# An antibody Fv against a transthyretin-like protein

Target, a transthyretin-like family protein from Chromadorea: MKTTCLLIALVGTVQCMREQAVGVEGTLLCGDKPAANVRVALWDEDDGPDPDDKLQEGRTDSSGKFKLSGSTKELTNIDPVFKVYHDCDDSIKPGQRKVRFRIPSQYITSGTTPKKFFNIGTINLEIGFAKEDRELLS

Starting Fv: VH: EVQLVQSGAEVKKPGSSVKVSCKASGGTFSDFTISWVRQAPGQGLEWMGVINPKKGQANYAQKFQGRVTITADESTSTAYMELSSLRSEDTAVYYCARRERDSNDFHSWGQGTLVTVSS VL: NFMLTQPHSVSESPGKTVTISCTRSSGSNGALDVQWYQQRPGSAPTTVIYEDDLRASGVPDRFSGSIDSSSNSASLTISGLKTEDEADYYCQSYDKSLKSNVFGGGTKLTVL

Predicted starting complex, target first:
Amino acid sequence: MKTTCLLIALVGTVQCMREQAVGVEGTLLCGDKPAANVRVALWDEDDGPDPDDKLQEGRTDSSGKFKLSGSTKELTNIDPVFKVYHDCDDSIKPGQRKVRFRIPSQYITSGTTPKKFFNIGTINLEIGFAKEDRELLS
Amino acid sequence: EVQLVQSGAEVKKPGSSVKVSCKASGGTFSDFTISWVRQAPGQGLEWMGVINPKKGQANYAQKFQGRVTITADESTSTAYMELSSLRSEDTAVYYCARRERDSNDFHSWGQGTLVTVSS
Amino acid sequence: NFMLTQPHSVSESPGKTVTISCTRSSGSNGALDVQWYQQRPGSAPTTVIYEDDLRASGVPDRFSGSIDSSSNSASLTISGLKTEDEADYYCQSYDKSLKSNVFGGGTKLTVL
């Protein structure tokens, strides 16, 4: 495990960036069928002026399963978010629906490897989510 | 949609300072960050720094640390970039650019402000 | 800290396909996250691709983005090339170690 520290010489302050890890897994369905080849991503949202940090991305397998993990160094606790981009039950409109899920902080592990993955369970993407957006996938 | 309107062109002497404004409209000022990006004549884009207007937090590119100050006034939905100790090589078009909170692209750009530094 | 390298210029005929590369000079611990901007003469840049392969609103579907993890690079591909595509194109990514946004040097696309 690695802790990166910065010395700010003018005031003699030491600020330590801590390596933090998170993982997420689950299964996506579109109705009765697996939601295969669906783009998924694991992000660390930033509170400050910096952009969010993409930890890992991938696609669901033929069974609709995914498993993502990543780590990053930050001074404060990371803010992990799982994103899904899909067009399940929405072929009329251009773009894909974007749904965001916050990962509970108890699944954040010190180090580069999560001690326990957050299992989101099985989600049928036909469900309408109150806060979802659309993205155009090229 | 969000529109960014910048202050007008300026002609400055070496050693002086310039302050360019960027007024946002058509959205809430606190939902995004504002970056400043400059482009010298015939050259590429150069990122200078960013502010989160709600929190007042700014970060600066290392090249401009100590010469640039980026501020925001949430009540007027306006961001400002001040560059001091101007030199002829600071002649450029200065853009403000908005990044949405949950996206990493500069989604909206101001029209640009030409700052000419001539001796 | 890293740099983004683009070819200085590319040219191709109308109706053809062009690909503009963007190579990151050093790998980071995170995924490559690249934005692409189009800048026409006298205008501010506009987003064409963000988050590697997402097309901005209003951008024609003949524009596409991709990532090649093995070469630490991104590509902007424009098929069915039109004369109005003649512009400068910039890739951009974020350097977490410097807390800085990084632009590539830009690529001038000429449509002959």
């Amino acid at each position: 495990m690695k802790t990166t520290c910065l010395l700010i010489a003018l005031v003699g302050t030491v600020q330590c960036m801590r390596e933090q890890a998170v993982g997420v897994e689950g299964t996506l369905l579109c109705g009765d069928k697996p939601a295969a080849n669906v783009r998924v991503a694991l992000w660390d949202e930033d509170d400050g002026p910096d952009p969010d940090d993409k930890l890992q991305e991938g696609r669901t397998d033929s069974s609709g399963k995914f498993k993502l993990s990543g780590s990053t160094k930050e001074l404060t606790n990371i803010d992990p978010v799982f994103k899904v981009y899909h067009d399940c039950d929405d072929s009329i409109k251009p773009g894909q629906r974007k749904v965001r899920f916050r990962i509970p902080s108890q699944y954040i592990t010190s180090g580069t490897t999560p001690k326990k993955f957050f299992n989101i369970g099985t989600i049928n993407l036909e469900i309408g989510f109150a806060k979802e957006d659309r993205e155009l996938l090229s | 949609e969000v529109q960014l309107v910048q202050s007008g062109a300026e002609v400055k002497k070496p050693g002086s300072s310039v302050k360019v404004s960027c007024k946002a409209s058509g959205g809430t000022f606190s939902d995004f960050t504002i970056s400043w990006v400059r482009q010298a004549p015939g050259q590429g884009l150069e990122w200078m720094g960013v502010i989160n207007p709600k929190k007042g937090q700014a970060n600066y590119a290392q090249k401009f640390q100590g010469r640039v100050t980026i501020t925001a006034d949430e009540s007027t939905s306006t961001a400002y970039m001040e560059l001091s100790s101007l030199r002829s090589e600071d002649t450029a078009v200065y853009y403000c650019a908005r990044r949405e909170r949950d996206s990493n692209d500069f989604h909206s750009w101001g029209q640009g402000t030409l700052v000419t530094v001539s001796s | 800290n890293f740099m983004l390298t683009q070819p200085h210029s590319v040219s191709e005929s109308p109706g053809k396909t062009v690909t503009i590369s963007c190579t990151r000079s050093s790998g980071s611990n995170g995924a490559l996250d690249v934005q692409w901007y189009q800048q026409r003469p006298g205008s501010a840049p506009t987003t064409v691709i963000y988050e590697d392969d997402l097309r901005a609103s209003g951008v024609p579907d003949r524009f596409s983005g991709s990532i090649d993890s093995s070469s630490n690079s991104a590509s902007l591909t424009i098929s069915g090339l039109k004369t109005e595509d003649e512009a400068d194109y910039y890739c951009q990514s974020y350097d977490k170690s410097l807390k800085s946004n990084v632009f590539g040097g830009g690529t001038k696309l000429t449509v002959l």

The site includes an acidic target loop, E45 to D52, which contains P49 and P51. Neighboring strands present aromatic W43 and Y85 and basic R39, K54, K83 and K98. Antibody residues are marked heavy or light and numbered sequentially along each chain, not by an antibody scheme.

All structures and binding outcomes here come from computation, and none has been measured. Each mutant is built on and compared with the parent sequence, the best design so far.

## The CDR3 loops and their neighbors

Problem: Heavy R99 hydrogen-bonds to the target D50 backbone, heavy D102 lies near like-charged target D133, and light K96 forms salt bridges with target D53 and E74. What does heavy R99S + heavy D102G + light K96S do?

Solution: Predicted affinity falls, and no reliable pose emerges. Removing positive charges beside an acidic surface may cost more than any relief of repulsion gains.

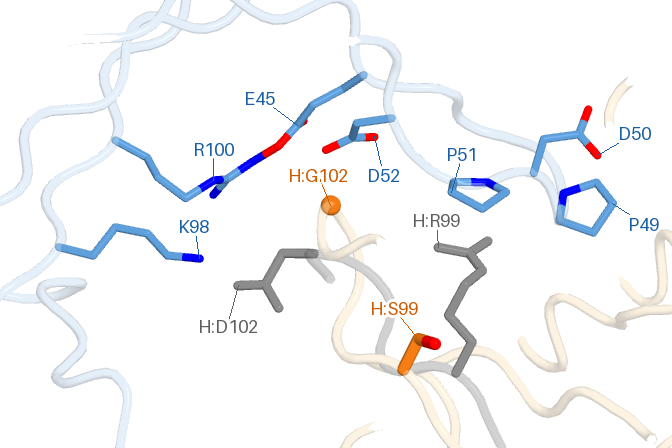
Heavy D102G + R99S near target D50, P51, D52 and K98, with old side chains gray, new ones orange and target residues blue. The close-ups each come from a single predicted structure, whose polar contacts are dashed; the text follows the consensus of the predictions, so the two can differ.

Problem: Heavy N59 and light Y94 both hydrogen-bond to target D50, while light L32 grazes target K54. How does heavy N59Q + light L32T + light Y94L fare?

Solution: It is predicted to bind much more weakly. Its placement is uncertain, so disrupted bonding around target D50 is only a possible cause.

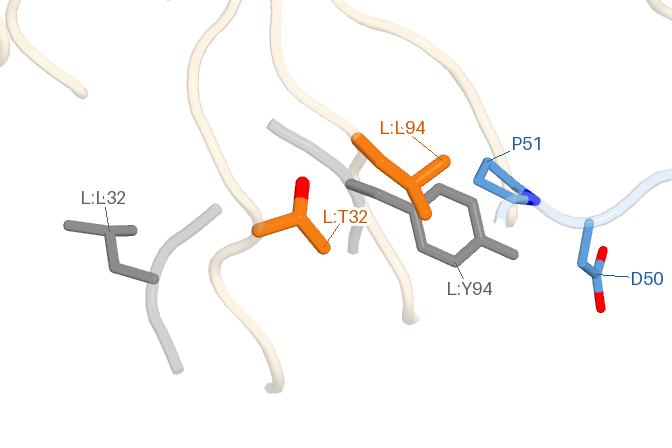
Light Y94L + L32T with target D50 and P51.

Problem: Heavy Q57 rests against target P49, and light K96 pairs with target D53 and E74. What follows from heavy Q57R + light K96T?

Solution: The pair is expected to hurt binding. There is no dependable structure to inspect, though threonine cannot replace lysine's salt bridges.

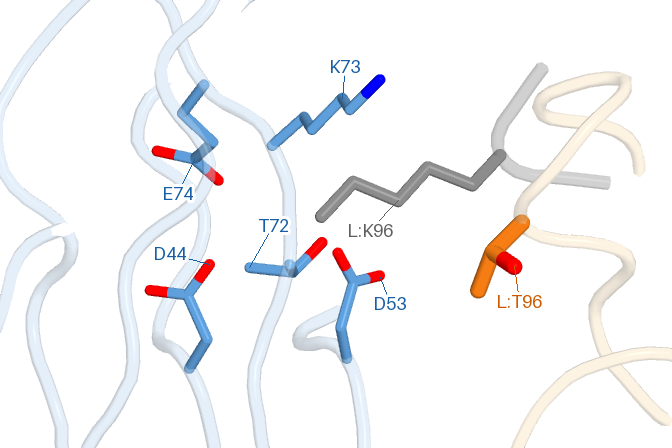
Light K96T with target D53, T72 and E74.

Problem: Heavy R99 contacts target D50 and P51, light K96 contacts target D53, T72 and E74, and light N101 brushes target P51. Where does heavy R99K + light K96N + light N101T land?

Solution: Predicted binding is about level, and the parent sequence stays. Heavy K99 retains only the contact with target P51, light T101 has no lasting contact, and light Y94 loses its hydrogen bond. Light N96 hydrogen-bonds to target D53 and T72, perhaps offsetting the lost salt bridges.

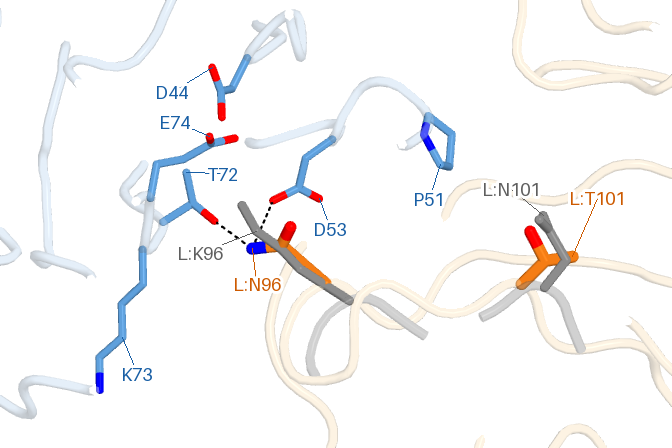
Light K96N + N101T with target P51, D53, T72 and E74.

## The CDR2 loops and their neighbors

Problem: Heavy N52 and Q57 both lie against target P49. What is the effect of heavy N52D + heavy Q57E?

Solution: The mutant is predicted to bind more tightly and becomes the parent sequence. Both residues still touch target P49, and heavy D52 also reaches target G48. This small difference does not clearly explain the gain.

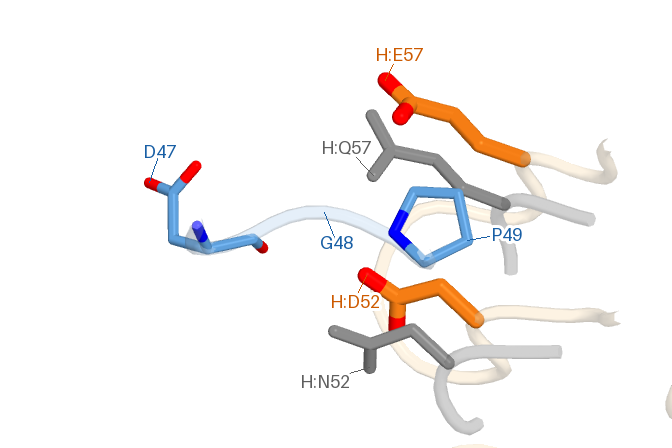
Heavy N52D + Q57E with target D47, G48 and P49.

Problem: Heavy D52 touches target G48 and P49, light L54 nestles against target Y85, E135 and L137, and light Y94 bonds to target D50. What happens with heavy D52H + light L54D + light Y94M?

Solution: Predicted affinity falls sharply, leaving no trustworthy pose. Putting a charge where leucine packed may be costly, but any of the changes could contribute.

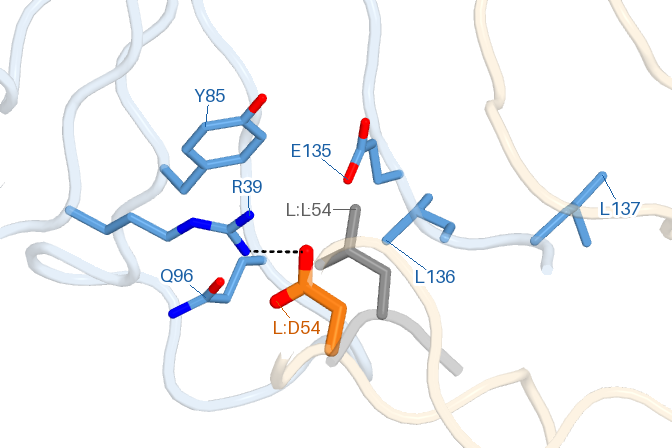
Light L54D with target R39, Y85, E135 and L137.

Problem: Heavy D52 sits on target G48 and P49, and heavy N59 hydrogen-bonds to target D50. How does heavy D52K + heavy N59H compare?

Solution: It roughly ties in the prediction and is not kept. Heavy K52 adds a bond to the target D47 backbone as heavy K55 loses its packing there, and heavy H59 preserves the bond to target D50. Charge at heavy 52 seems to matter little.

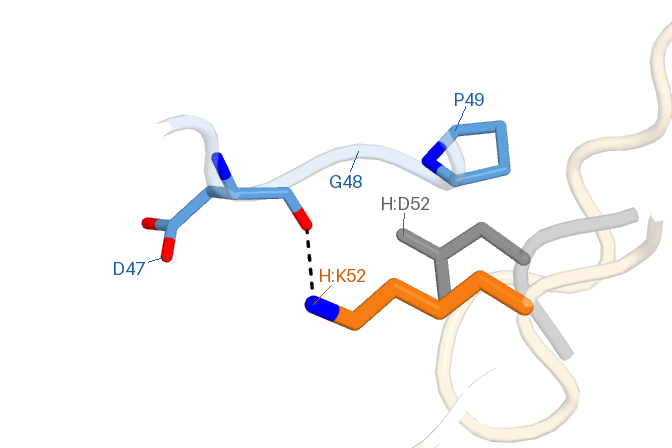
Heavy D52K with target D47, G48 and P49.

Problem: Heavy N104 hydrogen-bonds to the target D52 backbone, and light R55 pairs backbone to backbone with target L136. What does heavy N104D + light R55E do?

Solution: It is predicted to impair binding. Both bonds disappear: heavy D104 leans on target W43, and light E55 has no stable partner. Aspartate lacks asparagine's hydrogen-bond donor and may suit the acidic loop poorly.

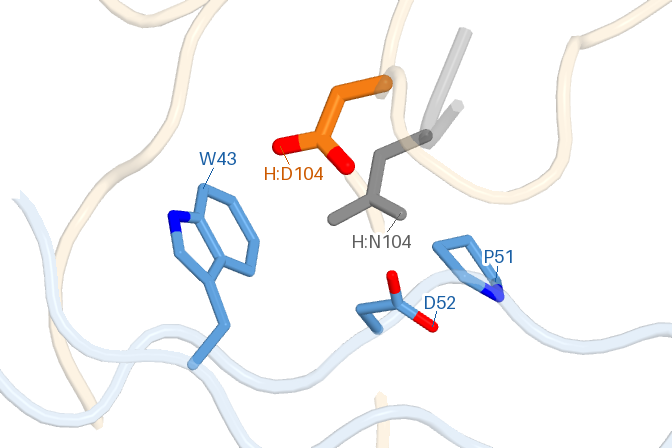
Heavy N104D with target W43, P51 and D52.

Problem: Heavy E57 touches target P49, and the light L32 backbone bonds to target K54. Which way does heavy E57R + light L32D go?

Solution: It comes out behind in the prediction. Heavy R57 still meets target P49, but light D32 disengages and heavy N104 loses its hold on target P51 and D52. Those losses may outweigh a new salt bridge from light D33 to target K54.

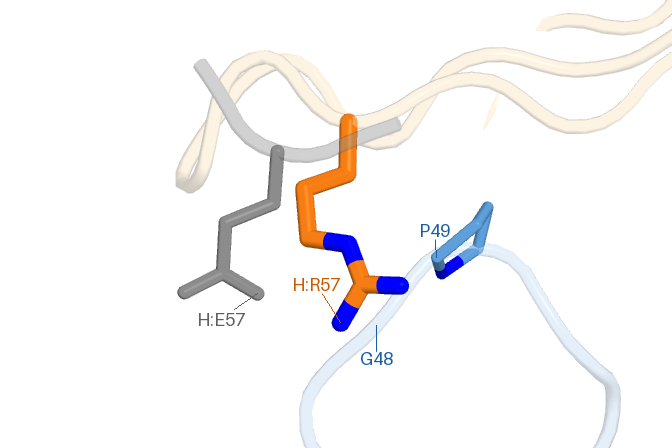
Heavy E57R with target G48 and P49.

## Across the target's loop and strands

Problem: Heavy D102 lies near target D133, while light K96 bridges to target D53 and E74. What results from heavy D102E + light K96Y?

Solution: Weaker binding is predicted. Heavy E102 remains near the same negative charge, and light Y96 touches target D53 without salt bridges. The mutant probably gives up attraction without easing repulsion.

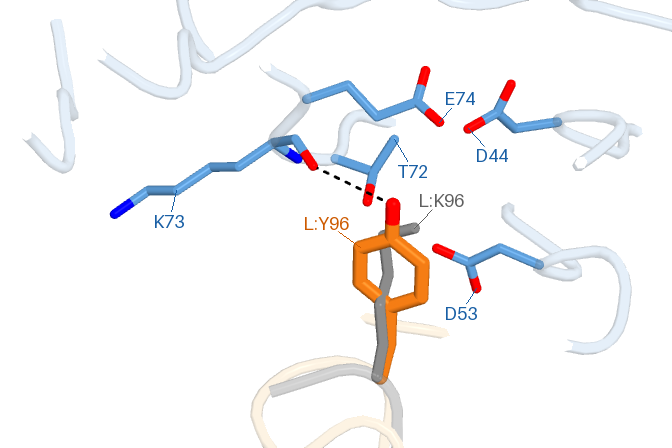
Light K96Y with target D53, T72 and E74.

Problem: Light A31 touches target K54, light D53 pairs with target R39 and bonds to target S138, and light Y94 contacts target D50 and P51. How does light A31P + D53S + Y94S fare?

Solution: Predicted affinity rises, and this becomes the parent sequence. Light P31 spans target K54 and L55, light S53 hydrogen-bonds to target R39, and light S94 touches target P51. Heavy R99 gains a salt bridge to target D52, and the heavy D102 backbone bonds to target K83 and K98. The smaller serines may let the Fv settle differently, though no single change can be credited.

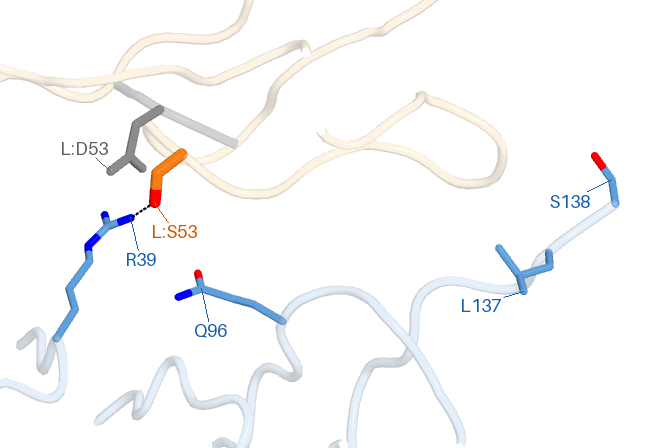
Light D53S with target R39, L137 and S138.

Problem: Heavy D52 contacts target G48 and P49, while heavy R101 only skims the acidic loop. What does heavy D52N + heavy R101K do?

Solution: Predicted binding hardly moves, so the parent sequence stands. Heavy N52 keeps the packing and bonds to the target D47 backbone, while heavy K101 stays peripheral. Aspartate at heavy 52 appears dispensable.

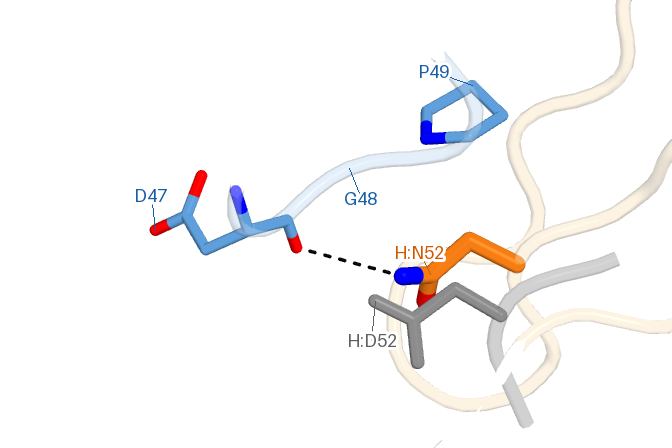
Heavy D52N with target D47, G48 and P49.

Problem: Light P31 lies on target K54 and L55, light D33 meets target W43, and light A56 grazes target E135. What follows from light P31E + D33G + A56M?

Solution: The mutant comes out far behind in the prediction. Light E31 scarcely reaches target K54, light G33 and M56 make no lasting contact, and light L32 loses its backbone bond. Light CDR1 seems to lose its fit against the strands.

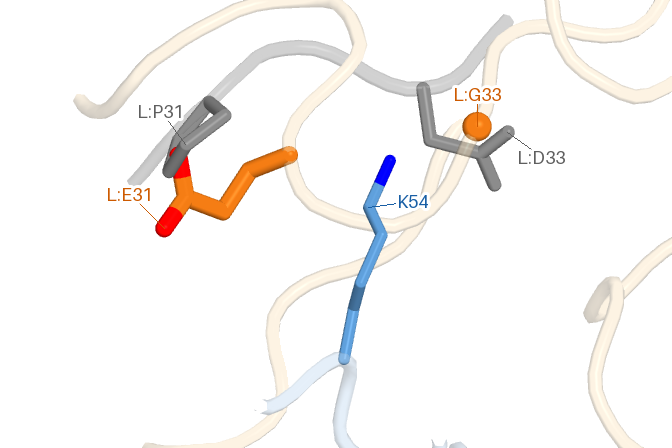
Light P31E + D33G with target K54, the old binder overlaid on the new pose.

Problem: Heavy N104 bonds to the target D52 backbone, and light L54 rests against target Y85, Q96 and K98. How does heavy N104H + light L54Q compare?

Solution: It is expected to hurt binding greatly, even though heavy H104 hydrogen-bonds to target D52 and light Q54 to target R39 and Q96. These bonds may not repay the loss of leucine's nonpolar packing and asparagine's bond to the backbone.

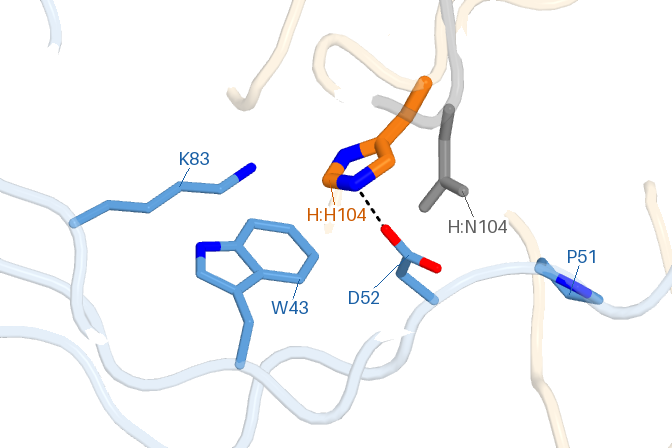
Heavy N104H with target W43, P51 and D52.

Problem: Heavy D52 touches target G48 and P49, light P31 touches target K54 and L55, and light D33 touches target W43. What is the effect of heavy D52L + light P31T + light D33T?

Solution: Predicted affinity is essentially unchanged, and the mutant is not kept. Heavy L52 preserves the packing, light T31 bonds to the backbone of target K54 and L55, and light T33 meets target W43 and K54. These contacts may balance the lost salt bridge of heavy R99.

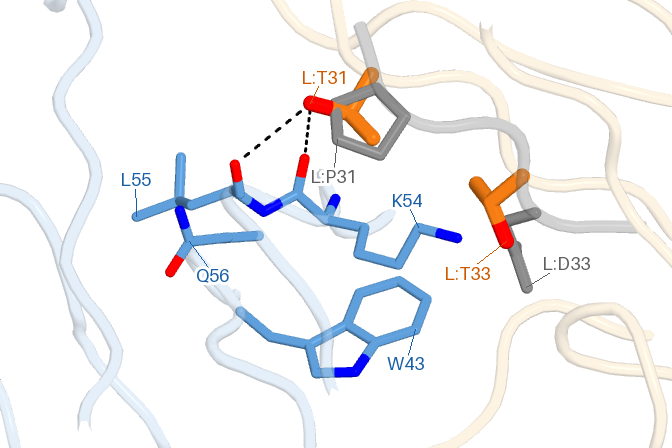
Light P31T + D33T with target W43, K54 and L55.

## The whole interface

The best design carries heavy N52D + Q57E and light A31P + D53S + Y94S. It is predicted to bind far more tightly than the start, with moderate confidence in the modelled interface.

Final Fv: VH: EVQLVQSGAEVKKPGSSVKVSCKASGGTFSDFTISWVRQAPGQGLEWMGVIDPKKGEANYAQKFQGRVTITADESTSTAYMELSSLRSEDTAVYYCARRERDSNDFHSWGQGTLVTVSS VL: NFMLTQPHSVSESPGKTVTISCTRSSGSNGPLDVQWYQQRPGSAPTTVIYEDSLRASGVPDRFSGSIDSSSNSASLTISGLKTEDEADYYCQSSDKSLKSNVFGGGTKLTVL

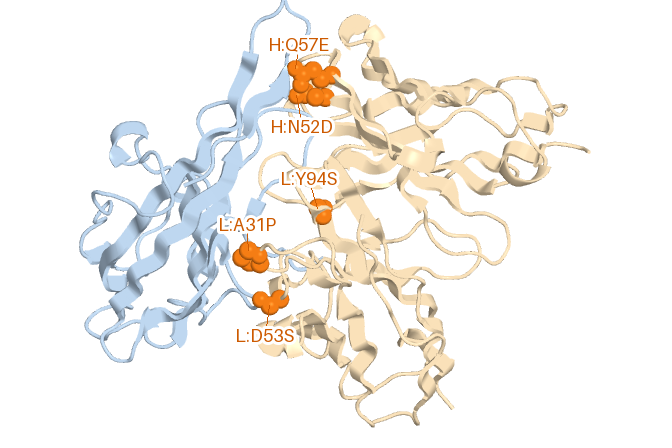
The final complex, with the target pale blue, the binder pale orange and side chains that differ from the start as orange spheres.

Every mutant combines changes, so preferences at single positions are inferred. Along the target's acidic loop, the predictions favor positive charges and hydrogen-bond donors: a basic residue at heavy 99, asparagine at heavy 104, and lysine at light 96, where asparagine is tolerated. Beside target P49, heavy 52 accepts varied side chains, while heavy 57 does better with glutamate than arginine.

On the strands, the predictions favor nonpolar light L54 against target Y85 and compact proline or threonine at light 31. Light E51 and D52, never varied, supply salt bridges to the target's basic residues. Serine suits light 53 and 94.

The predictions argue against polar replacements for light L54, aspartate or histidine at heavy 104, leucine or methionine at light 94, serine, threonine or tyrosine at light 96, and changes that draw light CDR1 away from target W43 and K54.